Side-chain swaps in a nanobody against an archaeal histone H3 lysine-4 trimethyltransferase

The starting design was a 120-residue nanobody modelled against the [histone H3]-lysine(4) N-trimethyltransferase of Candidatus Woesearchaeota archaeon. Every structure and binding effect described here was computed, not measured. Residues are numbered sequentially along each chain, not by an antibody scheme.

Target sequence: MIKQKSRIHGYGIFAERKIAKNEEFYKIPLDNILGHNAPKAAHIGDGLYVLDEKVLNWVNHSCEPNSAIDLGKTVLYALREIASGEEITVDYDKTEGEGDKIPCNCGSRLCRGYFTGLV

Starting nanobody: EVQLVESGGGLVQPGGSLRLSCTTSTSLSSFYRVGWYRQAPGKQRELVASIYSDGSTNYADSMKGRFTISRDNARNTVFLEMNNLTTEDTAVYYCNALEIFNAGRPYHYWGQGTQVTVSS

Computed backbone of the complex, before any changes:
Amino acid sequence: MIKQKSRIHGYGIFAERKIAKNEEFYKIPLDNILGHNAPKAAHIGDGLYVLDEKVLNWVNHSCEPNSAIDLGKTVLYALREIASGEEITVDYDKTEGEGDKIPCNCGSRLCRGYFTGLV
Amino acid sequence: EVQLVESGGGLVQPGGSLRLSCTTSTSLSSFYRVGWYRQAPGKQRELVASIYSDGSTNYADSMKGRFTISRDNARNTVFLEMNNLTTEDTAVYYCNALEIFNAGRPYHYWGQGTQVTVSS
Repeated sequence: MIKQKSRIHGYGIFAERKIAKNEEFYKIPLDNILGHNAPKAAHIGDGLYVLDEKVLNWVNHSCEPNSAIDLGKTVLYALREIASGEEITVDYDKTEGEGDKIPCNCGSRLCRGYFTGLV
Repeated sequence: EVQLVESGGGLVQPGGSLRLSCTTSTSLSSFYRVGWYRQAPGKQRELVASIYSDGSTNYADSMKGRFTISRDNARNTVFLEMNNLTTEDTAVYYCNALEIFNAGRPYHYWGQGTQVTVSS
């Protein structure tokens, strides 16, 4: 996986090879896990967040993601086949309470249009 | 580390005016939105006003016409002009900035708050 300029937002993470459907292609480092949100932290489930400066800090959101986080195995896995050079994306939208409705610019055909900026 | 510093609070009589300032340690352009919340004793924190990166604004219904939010990008500062204050405006006022990471990961920064007291 390589960090490159994204068409979605800023920099993103891109596949350097074909990744098979259901392949567990990245082990999430556990040395910087938080019980609360922080700038650039990725929510990995159950109120846990990770700071991963090499990969997860750069993985962009999509409403039609090609990848997902498995908390139990602490991995990223592919929801479908991912082509070499394709941007790795995850659905971060967890609508959990009150906040601004923020326009989503992920560019997917099934984009939900908004995600919630929780306060 | 992003920091928000509020100023301009204090004691004011009913019918008076105050201007609150929130200075950010980073460019205002890095935020999707900067705004003001307030919390009175025994009440839930509530939105007062927001200003978005495109310059559009949003006000809570009870503040419309009395409060004005504005910004000075050169000074990384957001202002809240509060006019015709009443005792019901007594609260701690918090600056809040919303940054969006990775096109879908919101994060809120908060200032320490500034006290506004409206009393005779």

The binder sat mainly on its CDR3 loop. Its Arg105 hydrogen-bonded to the target backbone at Lys40, Ala41, Leu56 and Asn57, its Asn102 bonded to target Asn57, Asn60 and His61, and its Ala103 touched target His9. Binder Phe101, Tyr107 and Tyr109 gathered around target Pro39, while binder Pro106 and His108 lay along the target's C-terminal strand. From CDR1, Arg33 formed a salt bridge with target Asp100. This design was the first incumbent, meaning the best so far, on which each trial was built.

Trial 1 made the swap A103D, which was expected to weaken the complex. Alanine had rested against target His9, but the aspartate variant could not be placed reliably. The cost of burying a charge was one possible reason.

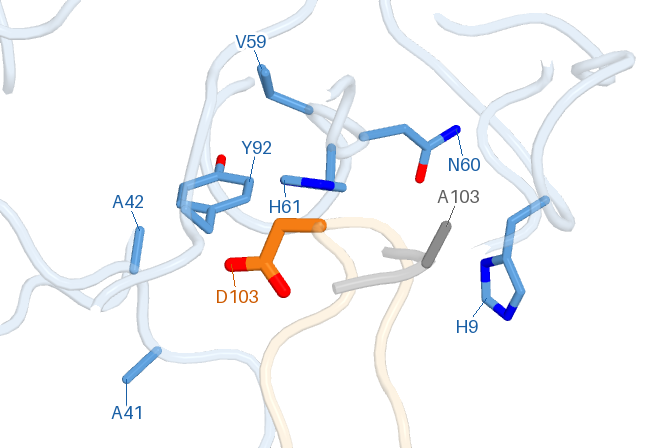
A103D laid onto the earlier pose near target His9, Asn60 and His61, with the old side chain gray, the new one orange and target residues blue. Dashes in these pictures mark polar contacts in a single prediction; the text counts only contacts that most of the models share.

With N102P and A103S applied in trial 2, predicted binding went down. No dependable pose emerged. Proline lacks both the side-chain amide and the backbone NH of asparagine, so it may have disrupted the bonding around target Asn60 and His61, though the serine's share could not be separated.

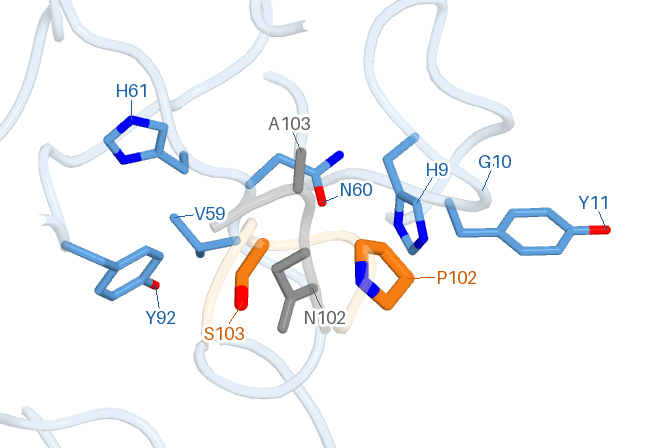
N102P and A103S laid onto the earlier pose near target His9, Val59, Asn60 and His61.

After Y107D in trial 3, the binder showed a loss in predicted affinity. The tyrosine had covered target Asn37, Ala38 and Pro39. The variant's placement was uncertain, but a short, charged aspartate seemed a poor substitute for a broad ring on that surface.

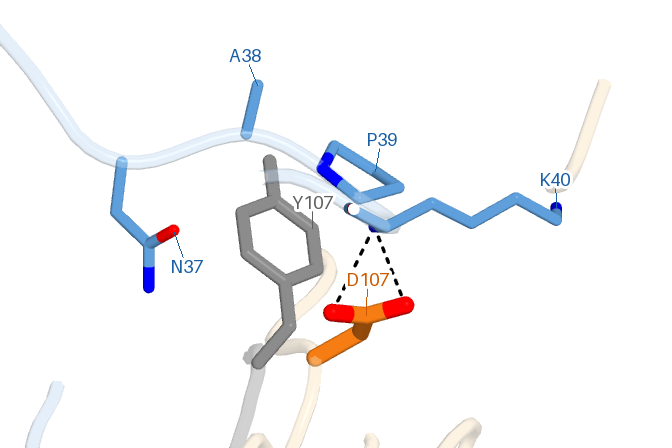
Y107D beside target Asn37, Ala38, Pro39 and Lys40.

Trial 4, L98F with R105Y, was worth a look because it impaired modelled binding. Binder Leu98 had only grazed target Asp100 and Ile102, whereas Arg105 had bonded extensively to the target backbone. Tyrosine probably could not reproduce that bonding, but with paired swaps and no settled pose the cause stayed open.

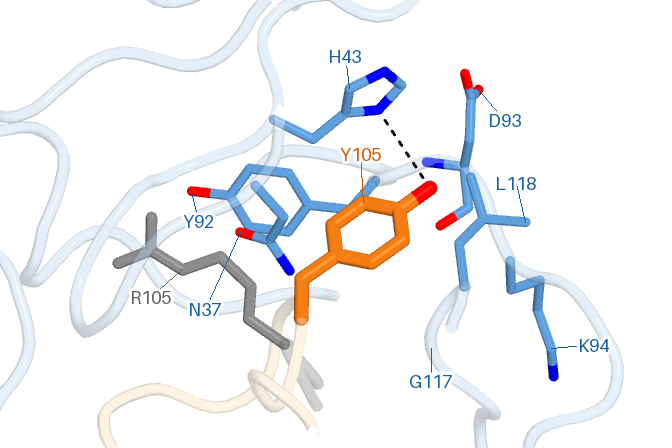
R105Y with target Asn37, His43, Tyr92 and Asp93.

Trial 5 combined R33K and N102G, and was expected to strengthen the complex greatly. Binder Lys33 kept the salt bridge to target Asp100 and also packed against it. Gly102 gave up the asparagine's hydrogen bonds and only brushed the target, but neighbouring Ala103 now bonded through its backbone to target Asn60 and His61. Binder Arg105 gained contact with target Trp58 and a bond to the backbone of Val59, losing the one to Leu56. Glycine's flexibility may have let the loop settle differently, although neither swap was tested alone. Both were carried forward in the new incumbent.

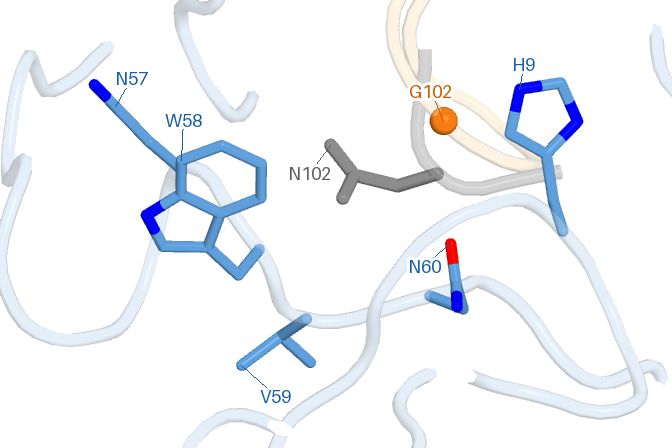
N102G among target His9, Asn57, Trp58, Val59 and Asn60.

When F101L and R105S were applied in trial 6, predicted binding fell steeply. The phenylalanine had lain against target Pro39 and Lys40, and the arginine had reached the backbone of target Asn57 and Val59. The variant had no trustworthy pose; both smaller side chains plausibly fell short of their partners.

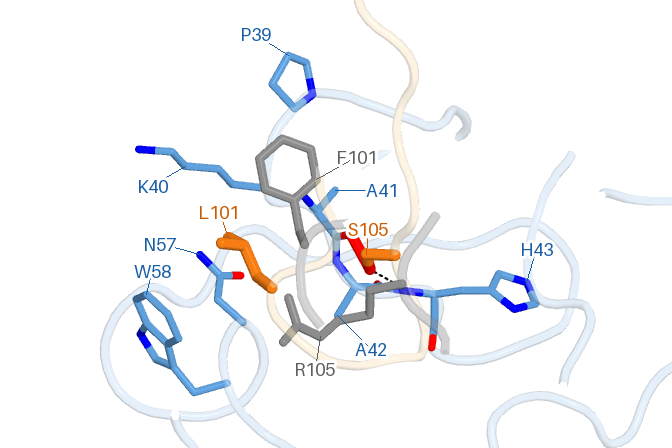
R105S and F101L with target Pro39, Lys40, Ala42 and Asn57.

After A103G and Y107I in trial 7, computed affinity was far below the incumbent's. The swaps removed a methyl group beside target Asn60 and His61 and replaced the ring over target Asn37 to Pro39 with a branched chain. Either could have cost packing, but the new contacts could not be established.

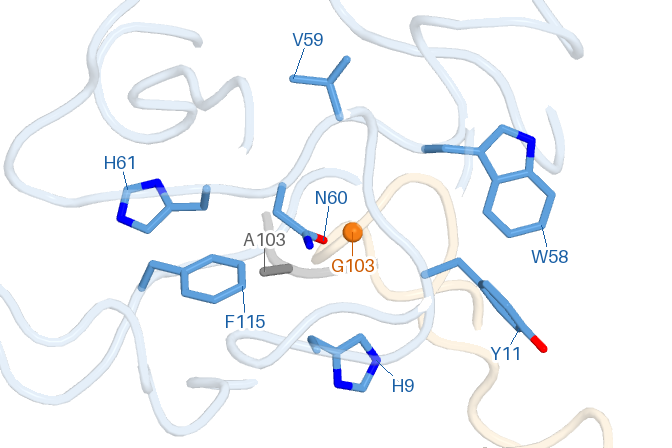
A103G near target His9, Asn60, His61 and Phe115.

Trial 8, F101D with Y109R, was notable for severely impairing predicted binding. Both original rings had leaned on target Pro39, and the variant found no convincing placement. Aromatic faces suit a proline ring, so charged replacements probably matched this patch badly, even with target Lys40 nearby.

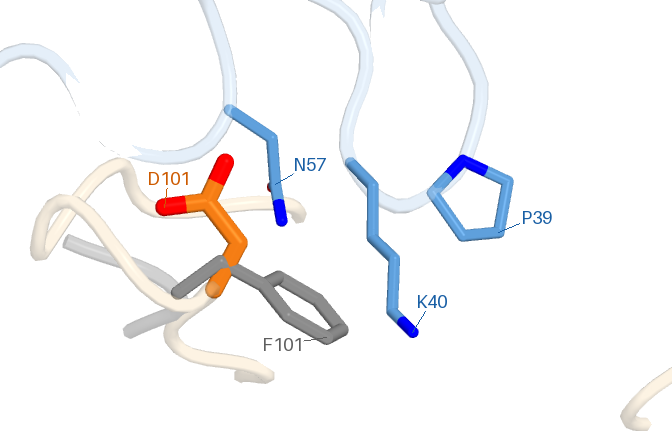
F101D beside target Pro39, Lys40 and Asn57.

Trial 9 paired L98W with R105I, and was expected to weaken the complex greatly. Isoleucine's side chain cannot donate the hydrogen bonds that arginine gave to target Asn57 and Val59, and tryptophan added bulk where leucine had met target Asp100. Without a reliable pose, both explanations remained conjecture.

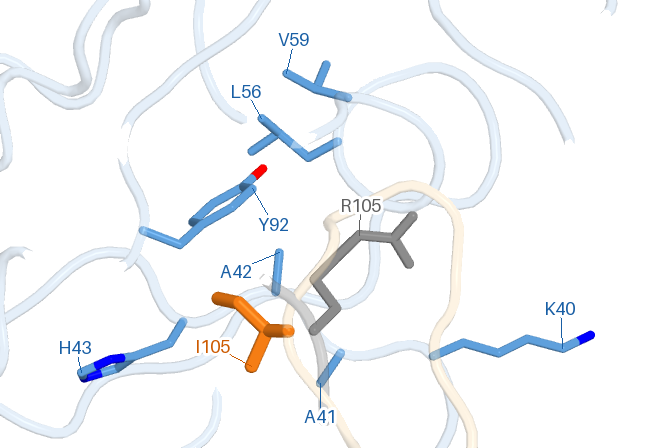
R105I among target Lys40, Ala42, Val59 and Tyr92.

With A103R applied in trial 10, modelled binding dropped sharply. Alanine had fitted closely against target Asn60 and His61, bonding to them through its backbone. The variant could not be positioned with confidence, and a long, charged side chain was probably too much for that space.

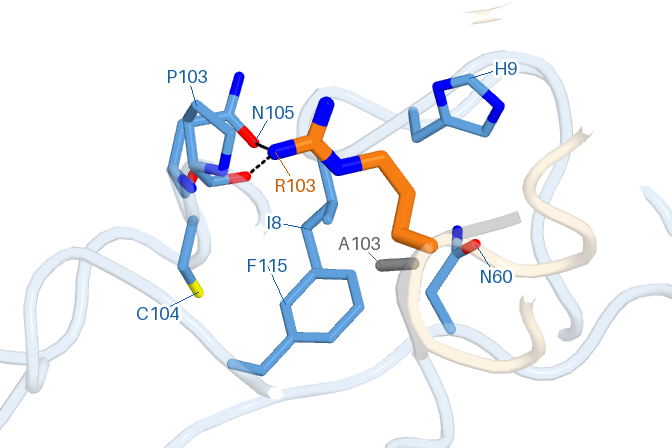
A103R near target Ile8, His9, Asn60 and Phe115.

After P106T in trial 11, the binder showed a gain in predicted affinity over the incumbent. Threonine kept proline's backbone hydrogen bond to target Asn37 and its contact with target Gly117. Elsewhere, binder Ile100 left target Phe115 and binder His108 lost its bond to target Leu118. These changes did not explain the gain, though release of proline's backbone constraint may have helped. P106T joined R33K and N102G in the incumbent.

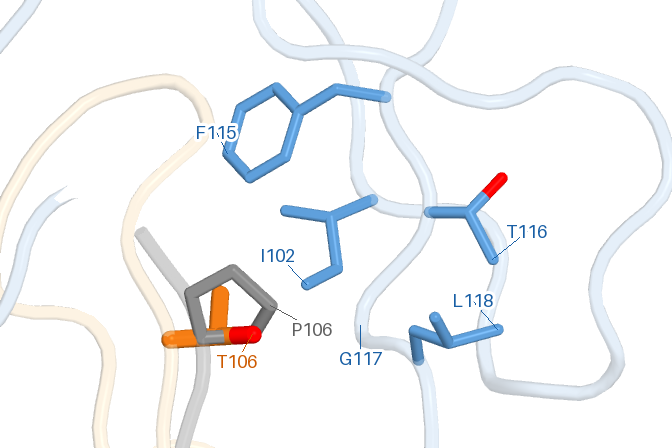
P106T beside target Phe115, Thr116, Gly117 and Leu118.

Trial 12, A103V with R105M, merited a look because it badly impaired computed binding. Valine touched target His61 and Phe115 but lost alanine's backbone bonds. Methionine lay against target Ala41, Ala42 and Asn57, without arginine's bonds to target Lys40, Asn57 and Val59. A new backbone bond between binder Gly104 and target His43 apparently could not make up for the losses at the swapped positions.

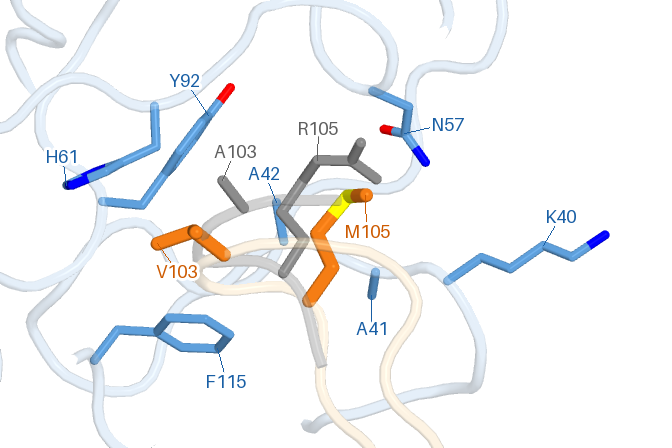
R105M and A103V with target Ala42, Asn57, His61 and Phe115.

Trial 13, A103I alone, was expected to weaken the complex. Isoleucine reached target Cys104 as well as His61 and Phe115, but the backbone bonds to target Asn60 and His61 disappeared. Binder Arg105 also lost its hold on target Val59 and Tyr92, although binder His108 regained its bond to target Leu118. The extra bulk seemed to push the loop out of its bonding position.

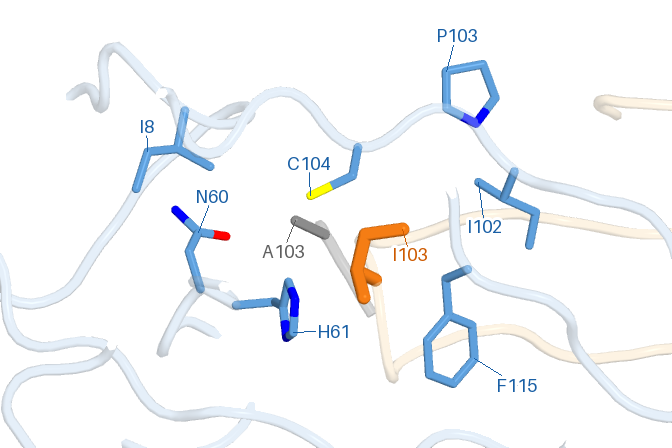
A103I among target Asn60, His61, Cys104 and Phe115.

When A103G was applied by itself in trial 14, predicted binding went down. Glycine made only glancing contact, and the backbone bond to target His61 passed to binder Gly102. Binder Arg105 gained a bond to target Ala41 but stopped packing against Asn57 and Trp58. Taken with the larger replacements, this suggested that alanine's methyl group was enough to seat the loop without crowding it.

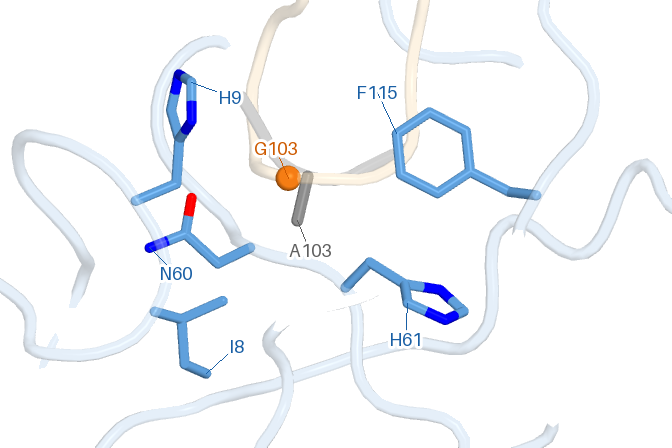
A103G with target Ile8, His9, Asn60, His61 and Phe115.

After G102P and G104Y in trial 15, the binder showed a large loss in modelled affinity. Both glycines had hardly met the target, whereas the proline now contacted target Trp58 and the tyrosine reached target His9, Ile102 and Phe115. The pose shifted, parting binder Tyr32 from target Ile102 and breaking the bond from binder Tyr52 to target Asp100. One or both glycines probably mattered for the loop shape they allowed.

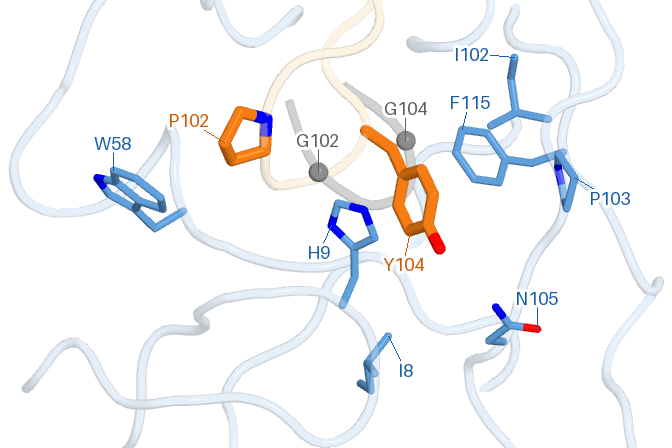
G104Y and G102P near target His9, Trp58, Ile102 and Phe115.

Trial 16, F101M, was of interest because it impaired predicted binding. Methionine touched target Pro39 and Lys40 just as phenylalanine had, so the contacts did not account for the result. A flat, rigid ring may simply have fitted there better than a flexible chain.

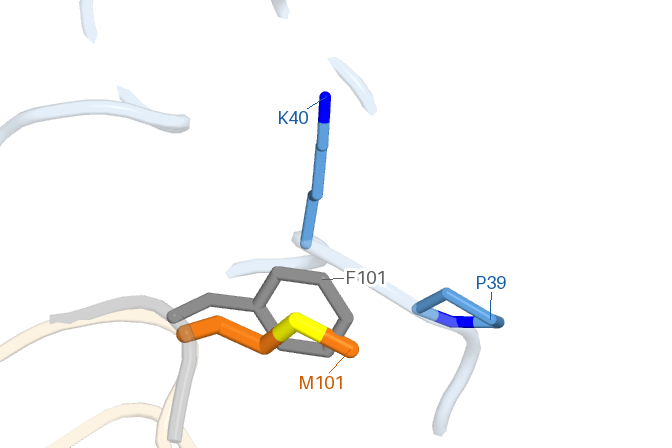
F101M beside target Pro39 and Lys40.

Trial 17 made the swap Y107W, which was expected to weaken the complex. Tryptophan still covered target Asn37, Ala38 and Pro39, but binder Tyr109 lost contact with that proline and binder Arg105 lost its bond to target Lys40. The larger ring appeared to hold its place at its neighbours' expense.

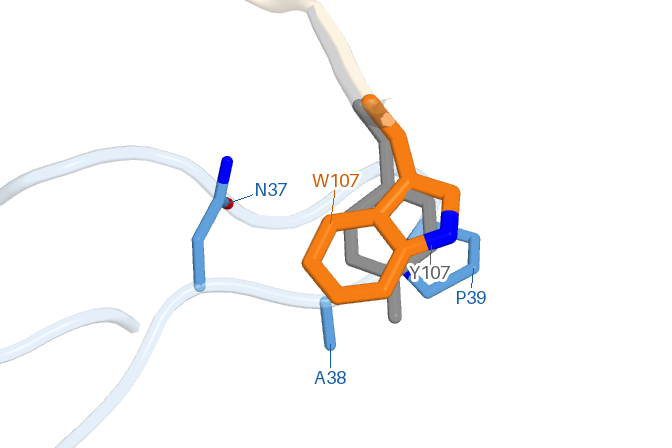
Y107W beside target Asn37, Ala38 and Pro39.

The best design overall was the incumbent from trial 11, carrying R33K, N102G and P106T. It was predicted to bind far better than the starting design, with moderate confidence in the modelled interface.

Final nanobody: EVQLVESGGGLVQPGGSLRLSCTTSTSLSSFYKVGWYRQAPGKQRELVASIYSDGSTNYADSMKGRFTISRDNARNTVFLEMNNLTTEDTAVYYCNALEIFGAGRTYHYWGQGTQVTVSS

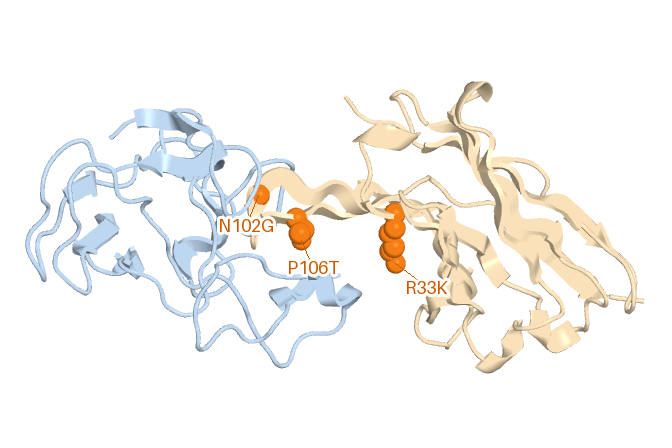
The whole final complex, with the target pale blue, the binder pale orange and the side chains changed by R33K, N102G and P106T as orange spheres.

Against this target, the predictions favored a CDR3 that hydrogen-bonds to exposed backbone. They preferred arginine at binder position 105, long and polar enough to reach the main chain of target Lys40, Asn57 and Val59. Every variant lacking it fared worse, though each carried a second swap. At binder position 103 they preferred alanine, held close to target Asn60 and His61, over glycine and over bulkier or charged residues. Around target Pro39 they favored the binder's aromatic set of Phe101, Tyr107 and Tyr109, with single swaps supporting the first two.

The predictions also favored threonine over proline at binder position 106, and Lys33 facing target Asp100 in combination with a flexible Gly102. They argued against putting charges into the aromatic set, enlarging Tyr107, or replacing binder Gly102 and Gly104 together with rigid and bulky residues. Added side-chain contact did not improve predicted binding when it came at the cost of the loop's backbone bonds to target Asn60 and His61.